Engineer: The target is a MoaD/ThiS family protein from a Gammaproteobacteria bacterium: MAVVILQSDFARRHTGGQTTLEVNASDYGSLLAVLDRRYPGLAVSLGVGMAVAIDGEIFPTPLLQAVGPDSEVHFLPVIGGG

The starting binder is a nanobody, numbered sequentially along its chain: QVQLQESGGGLVQAGGSLRLSCAASGNNFKSKAFGWYRQAPGKEREFVAAIGKSGNEIYADSVKGRFTISRDNAKNTVYLQMNSLKPEDTAVYYCASLVRGYWGQGTQVTVSS

Here is the predicted structure of the unmutated complex.
Amino acid sequence: MAVVILQSDFARRHTGGQTTLEVNASDYGSLLAVLDRRYPGLAVSLGVGMAVAIDGEIFPTPLLQAVGPDSEVHFLPVIGGG
Amino acid sequence: QVQLQESGGGLVQAGGSLRLSCAASGNNFKSKAFGWYRQAPGKEREFVAAIGKSGNEIYADSVKGRFTISRDNAKNTVYLQMNSLKPEDTAVYYCASLVRGYWGQGTQVTVSS
């Protein structure tokens, strides 16, 4: 299962404080769909002001990136709350 | 596992520059992404910059154009060059491996007016 890593303040607001999530998905779009089913509205929150690190590569807009069963996906908030 | 140690913080006047260093230990430095975060007193930790294994860089809007992240794979070291510093940049700066959220201990940067 791929592992999704979130910042703690984001996790407190959106996943009940869960900063590490395991997701069965084969690409970024499927990963967002799984997360949104688990936490309704999460895909929208993750789509605003975020860049993504997948397996050590950074994507400002990770549209069609593949995700493997050993992948680590970090969401990076590049736009501050103001 | 990765251990991270920041250095290079200090007191600097507004408009000045500092270069932070982050020495990483452990395996597979060149296959990992690294980032810098900062936390000012009474505020939540915020993202500053990150660099991928291929060397591509991304910045928070608040520092874009003033800060430059870089990496030296031969020295297992990540750098943050901070130019045109402002009092609002005053914070503890943390280096992070973007693998399971490993963090350094932080280095204090204080920008005086």

Where does it sit?

Analyst: It covers target strand residues including Ile58, Glu72, His74 and Leu76, along with the loop at Asp55 and Gly56. The binder's CDR2 meets that loop and the following strand, CDR3 lies against Glu72 and His74, and the framework reaches target Val78 and the helix carrying Asp9 and Arg12. All structures and binding changes here come from computer prediction, not laboratory measurement.

Engineer: Each mutant builds on the current lead, initially the starting nanobody. What does S54M/I58F do in CDR2?

Analyst: It comes out behind in the prediction, with no reliable placement on the target. Binder Ser54 donates a hydrogen bond to target Glu57, which methionine cannot replace. Binder Ile58 rests against target Ala51, Ile58, Pro60 and Val78, where a rigid ring may not fit.

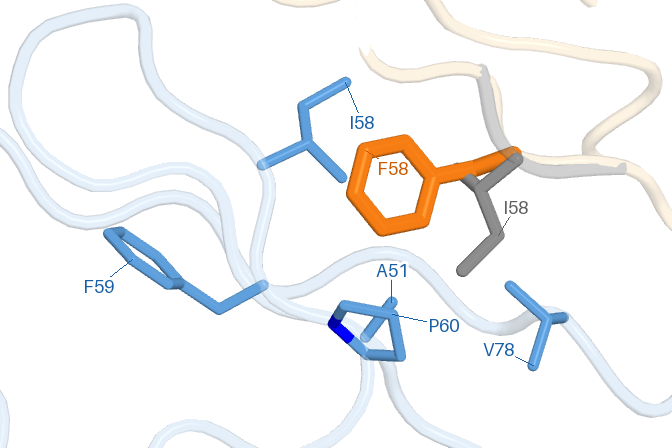
I58F overlaid on the earlier pose near target Ala51, Ile58, Pro60 and Val78, with the old side chain gray, the new one orange and the target blue. Throughout, dashed lines are the polar contacts of just the one model drawn; the description keeps to bonds found in a majority of the models.

Engineer: And S54T/R100Q?

Analyst: Predicted binding is greatly reduced, and the pose becomes uncertain. Threonine keeps the hydroxyl that binder Ser54 offers target Glu57, but adds a branch. In CDR3, glutamine removes the positive charge of Arg100, which lies against target Glu72. Either could be responsible.

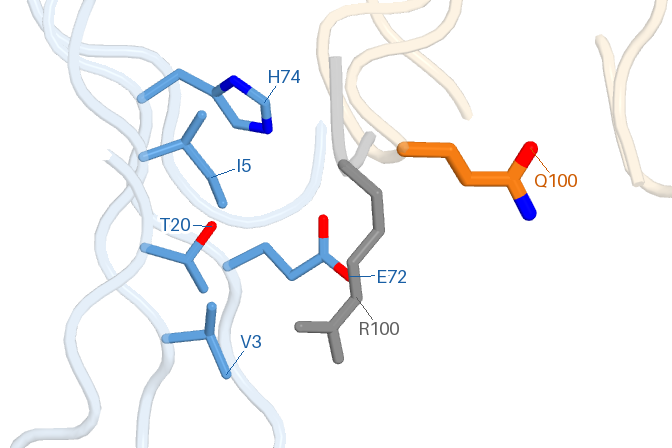
R100Q overlaid on the earlier pose near target Ile5, Glu72 and His74.

Engineer: What about K32L/G52W?

Analyst: The modelled interface deteriorates sharply, leaving no dependable pose. Lys32 in CDR1 only grazes target Gly56, and Gly52 in CDR2 skims target Gly56 and Ile58. A glycine with little contact may still leave no room for tryptophan.

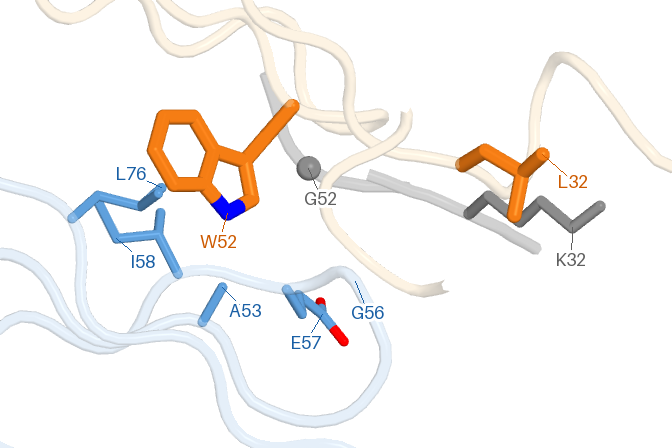
G52W and K32L near target Gly56, Glu57 and Ile58.

Engineer: How does G52N/S54E/R100G fare?

Analyst: It falls far behind in the prediction, without a settled binding position. Binder Gly52 gains bulk, Ser54 becomes an acid beside its acidic partner, target Glu57, and Arg100 loses the side chain that meets target Glu72. Crowding, repulsion and lost contact are all plausible.

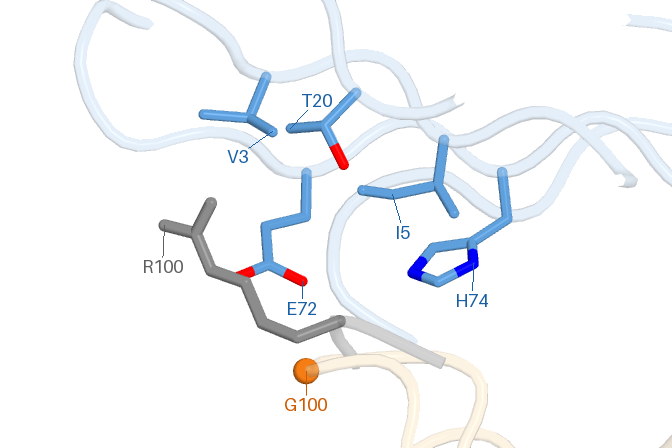
R100G overlaid on the earlier pose near target Ile5, Glu72 and His74.

Engineer: What happens with S31Y/R100H?

Analyst: This pair is predicted to diminish binding severely, and its placement is unreliable. Ser31 in CDR1 sits at the fringe of target Asp55 and Gly56, where tyrosine may be too large. Binder Arg100 bonds to target Glu72 through its backbone, which histidine could in principle still do.

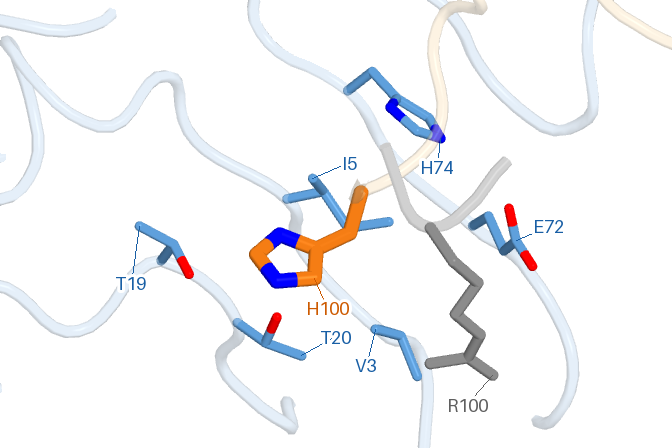
R100H near target Ile5, Thr20, Glu72 and His74.

Engineer: And G52H/R100H?

Analyst: Predicted binding drops steeply, with no trustworthy pose. A ring replaces binder Gly52 beside target Gly56 and Ile58. Sharing R100H with the previous mutant does not establish histidine 100 as the cause, since both also enlarge a small residue.

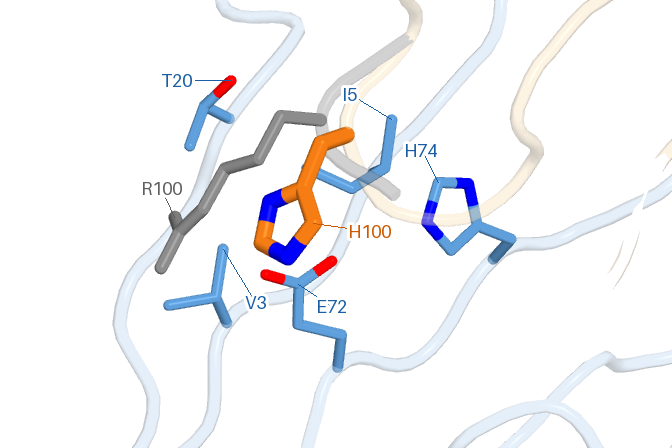
R100H overlaid on the earlier pose near target Ile5, Glu72 and His74.

Engineer: What does I58V/G101S do?

Analyst: The modelled interface improves, making this the current lead. Binder Val58 keeps hydrophobic contact with target Ala51 and Ile58 but gives up Pro60 and Val78. In CDR3, Gly101 only brushes target His74, whereas serine hydrogen-bonds to target Glu72 through both backbone and side chain. Framework Glu44 also gains a bond to the backbone of target Asp9. The added bonds may help, though neither mutation is tested alone.

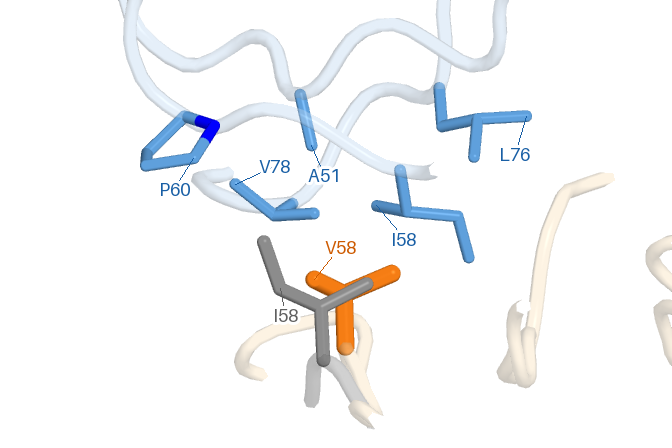
I58V near target Ala51, Ile58, Pro60 and Val78.

Engineer: How about Y59F/L98I/V99G?

Analyst: Predicted binding is reduced. In CDR3, Leu98 contacts target Ala53, His74 and Leu76, while isoleucine reaches only His74, suggesting that shape matters as well as hydrophobicity. Binder Gly99 takes over the backbone bond to His74 but loses valine's contact with target Asp55. Backbone bonds from binder Phe47 to target Gln7 and from Ser101 to target Glu72 also disappear. Position 59 in CDR2 stays peripheral.

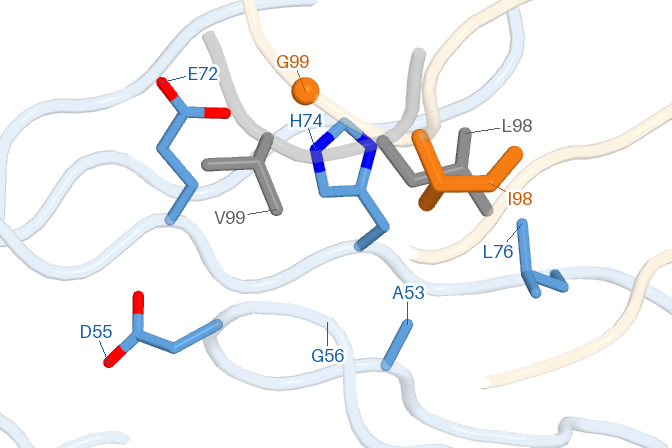
L98I and V99G near target Ala53, Asp55, His74 and Leu76.

Engineer: And S31R/A33T/L98P?

Analyst: The mutant trails badly in the prediction and has no clear pose. Proline lacks an amide hydrogen and restricts the chain, which could break binder Leu98's backbone bond to target His74. The CDR1 mutations also add bulk beside target Gly56, which Ala33 directly contacts.

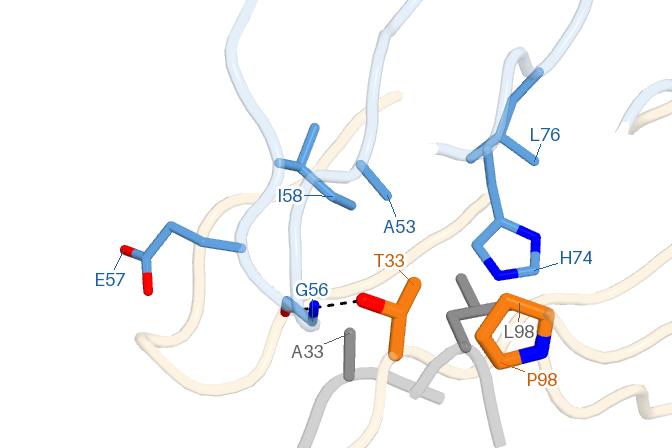
L98P and A33T near target Ala53, Gly56, His74 and Leu76.

Engineer: What about A33T/A50M?

Analyst: The modelled interface deteriorates greatly, and the nanobody cannot be placed reliably. Binder Ala33 rests on target Gly56, and Ala50 in CDR2 lightly meets target Ile58 and Leu76. Larger residues here may hold the surfaces apart.

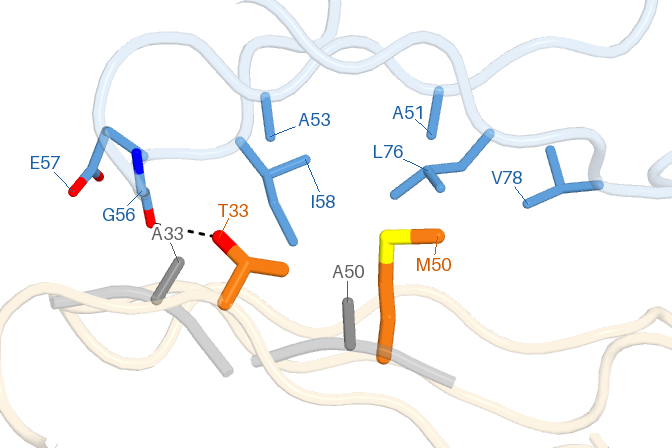
A33T and A50M near target Gly56, Ile58 and Leu76.

Engineer: How does G52Q/Y59Q do?

Analyst: It is predicted to diminish binding strongly, again with an uncertain pose. Binder Tyr59 has only marginal contact with target Val78. I suspect crowding at binder position 52, beside target Gly56 and Ile58, although that mutation always has company.

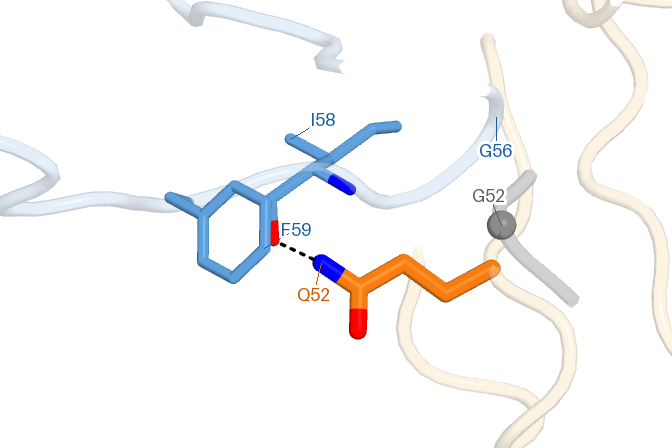
G52Q near target Gly56, Ile58 and Phe59.

Engineer: And V99K/R100H?

Analyst: It comes out ahead in the prediction and becomes the current lead. Binder Val99 simply leans on target Asp55, whereas lysine forms a salt bridge with it, bonds to the backbone of target Asp70 and contacts Glu72. A positive charge plausibly suits this acidic patch. Binder His100 keeps the backbone bond to target Glu72, though Ser101 loses its own. Histidine is therefore tolerated here, which shifts suspicion to its earlier partners, S31Y and G52H.

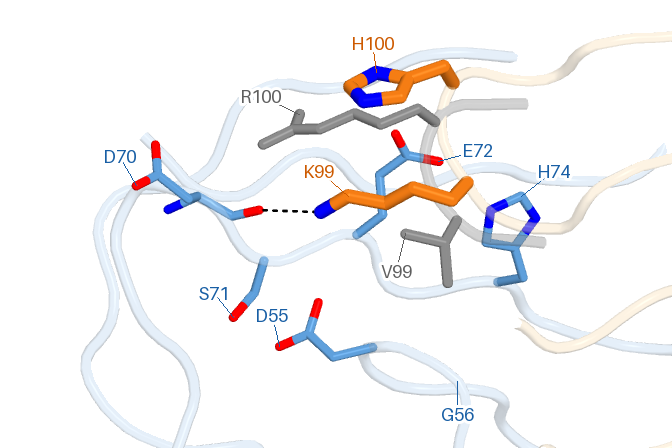
V99K and R100H near target Asp55, Asp70 and Glu72.

Engineer: What happens with K32I/N56G/Y59F?

Analyst: Predicted binding is greatly improved, and all three carry forward in the current lead. The local contacts do not explain it. Binder Ile32 has no steady partner, Gly56 in CDR2 gives up asparagine's bond to the backbone of target Ile58, and Phe59 still just grazes target Val78.

Elsewhere, binder Phe47 gains contact with target Val78, Leu98 with target Ala53, and Lys53 bonds to the backbone of target Asp55. Binder Glu44 loses its hold on target Ser8 and the Asp9 backbone, and Lys99 its bond to target Asp70. Perhaps glycine lets CDR2 settle differently.

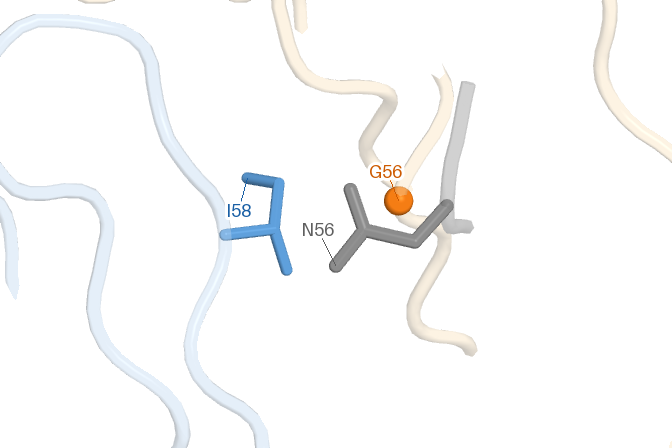
N56G beside target Ile58.

Engineer: What about I51W/G56R in CDR2?

Analyst: The prediction puts it far behind. Binder Arg56 reaches target Ile58 and Pro60, and Lys99 regains bonds to target Asp55 and Asp70, while Trp51 remains as marginal as isoleucine. However, binder Leu98 loses target Ala53, and Glu44 approaches the like-charged target Asp9. The added bulk may shift the nanobody unfavorably.

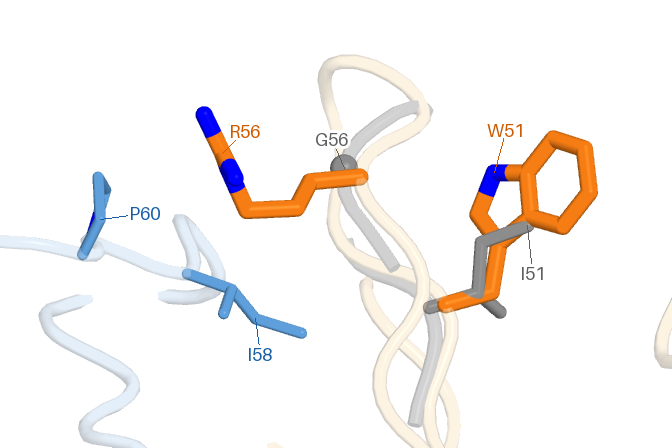
G56R and I51W near target Ile58 and Pro60.

Engineer: And S31L/G52H/S101D?

Analyst: Predicted binding is heavily reduced, with no credible pose. Binder positions 31 and 52 both grow beside target Gly56, and Asp101 brings a negative charge near target Glu72. Crowding or repulsion could account for it.

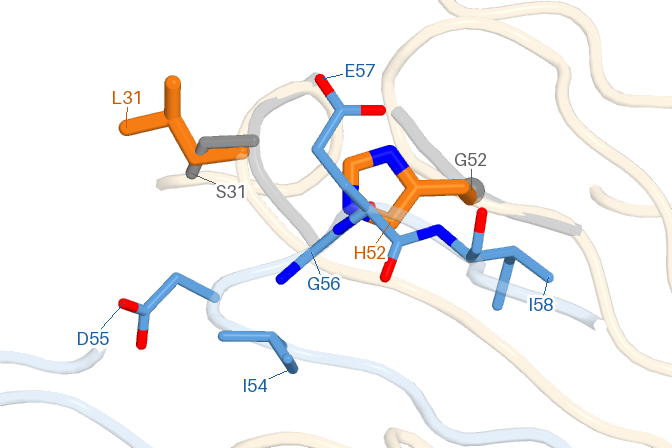
G52H and S31L overlaid on the earlier pose near target Asp55, Gly56 and Ile58.

Engineer: How does L98Y/S101R fare?

Analyst: The modelled interface deteriorates. Binder Tyr98 keeps leucine's contacts with target Ala53, His74 and Leu76, including the backbone bond. Arg101 adds a hydrogen bond to target His74, which serine only skims. These contacts leave the decline unexplained.

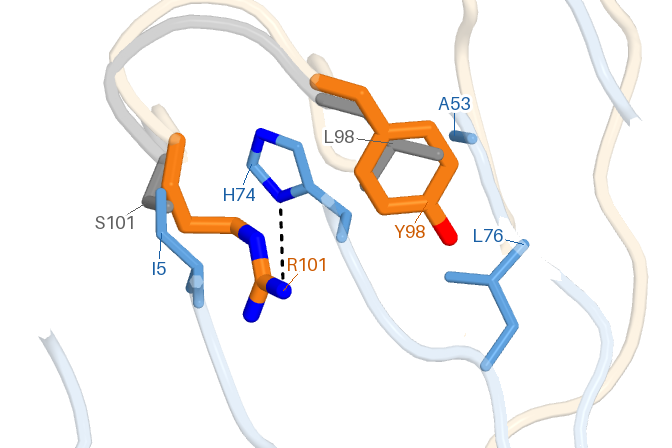
L98Y and S101R near target Ile5, Ala53, His74 and Leu76.

Engineer: What does G56L/F59L do?

Analyst: It is predicted to diminish binding. Binder Leu56 only brushes target Glu57 and Ile58, and Leu59 stays at the edge of target Val78. Binder Ser54 gains a backbone bond to target Glu57, but Leu98 again loses target Ala53. This fits a preference for glycine at binder position 56.

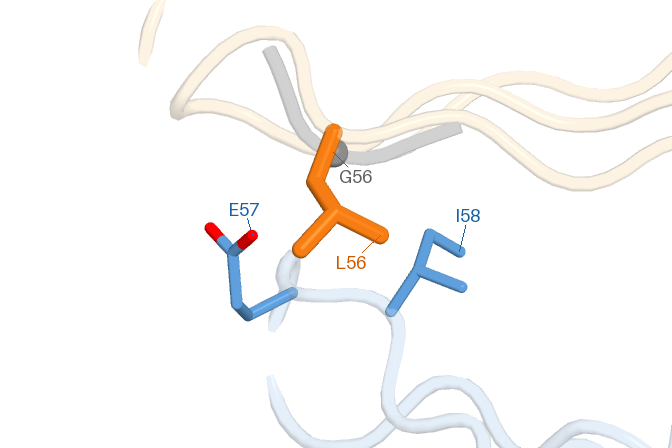
G56L near target Glu57 and Ile58.

Engineer: And G52A/S54N/K99N?

Analyst: It comes out behind in the prediction. Binder Ala52 fits against target Ile58, and Asn99 contacts target Asp55 and bonds to the Gly56 backbone, where lysine in the current lead only grazes Glu72 and His74. Binder Glu44 also gains bonds to target Ser8 and Asp9. But Asn54 loses serine's bond to target Glu57, Lys53 and His100 lose bonds to target Asp55 and Glu72, and Phe47 leaves target Val78. The losses apparently outweigh the gains.

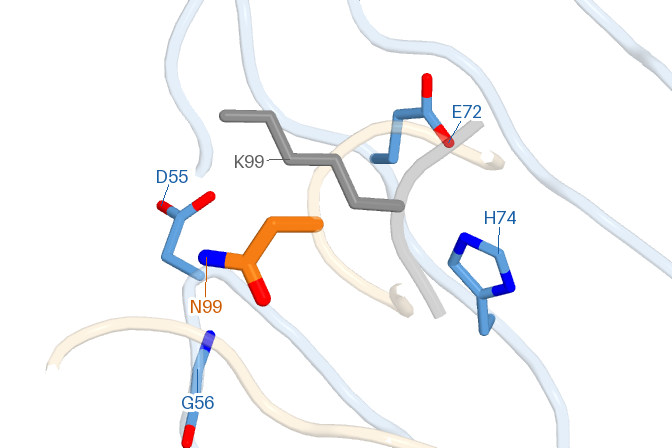
K99N near target Asp55, Gly56, Glu72 and His74.

Engineer: What about A50G/S101I?

Analyst: Predicted binding is sharply reduced. Binder Ile101 makes firmer contact with target Ile5 and His74 than serine does, but Gly50 loses alanine's light touch on target Leu76, and Leu98 loses target Ala53. Removing the methyl may leave a gap, or isoleucine may displace CDR3.

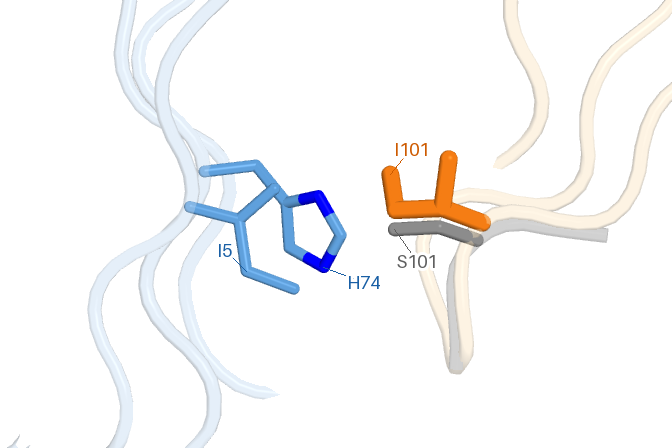
S101I near target Ile5 and His74.

Engineer: Which design is best overall?

Analyst: The one carrying K32I/N56G/I58V/Y59F/V99K/R100H/G101S, which comes out far ahead of the start in the prediction and has a confidently modelled interface: QVQLQESGGGLVQAGGSLRLSCAASGNNFKSIAFGWYRQAPGKEREFVAAIGKSGGEVFADSVKGRFTISRDNAKNTVYLQMNSLKPEDTAVYYCASLKHSYWGQGTQVTVSS

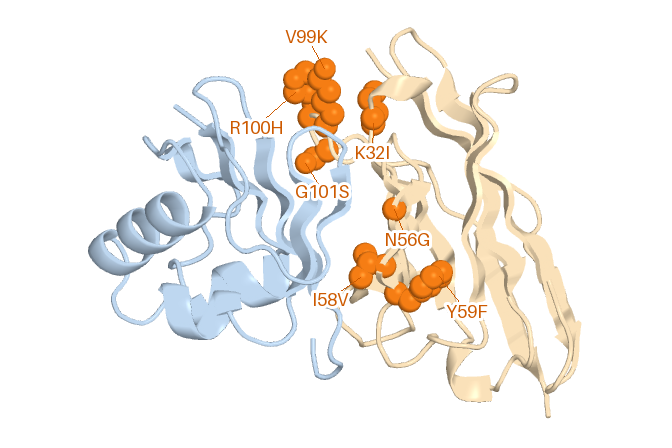
The whole final complex, with the target pale blue, the binder pale orange and the mutated side chains as orange spheres.

Engineer: So what does this target want from a binder?

Analyst: The predictions favor compact hydrophobic contacts surrounded by hydrogen bonds. Binder Leu98 covers target Ala53, His74 and Leu76, Phe47 covers target Leu76 through Val78, and Val58 meets target Ala51 and Ile58. Binder Lys53 and the small hydroxyl side chain of Ser54 hold target Asp55 through Glu57, while Glu44 pairs with target Arg12. The backbones of binder Arg45, Asp61, Leu98 and His100 bond to target Gln7, Val78, His74 and Glu72, respectively. Lysine at binder position 99 appears suitable, although its salt bridge does not persist in the final model.

They also favor small binder residues: serine at 31 and 101, alanine at 33 and 50, and glycine at 52 and 56. Bulk at those positions, proline at 98 and acids facing target Glu57 or Glu72 look best avoided. Because the mutations come in groups, each preference is an inference, and extra contacts alone do not ensure better predicted binding.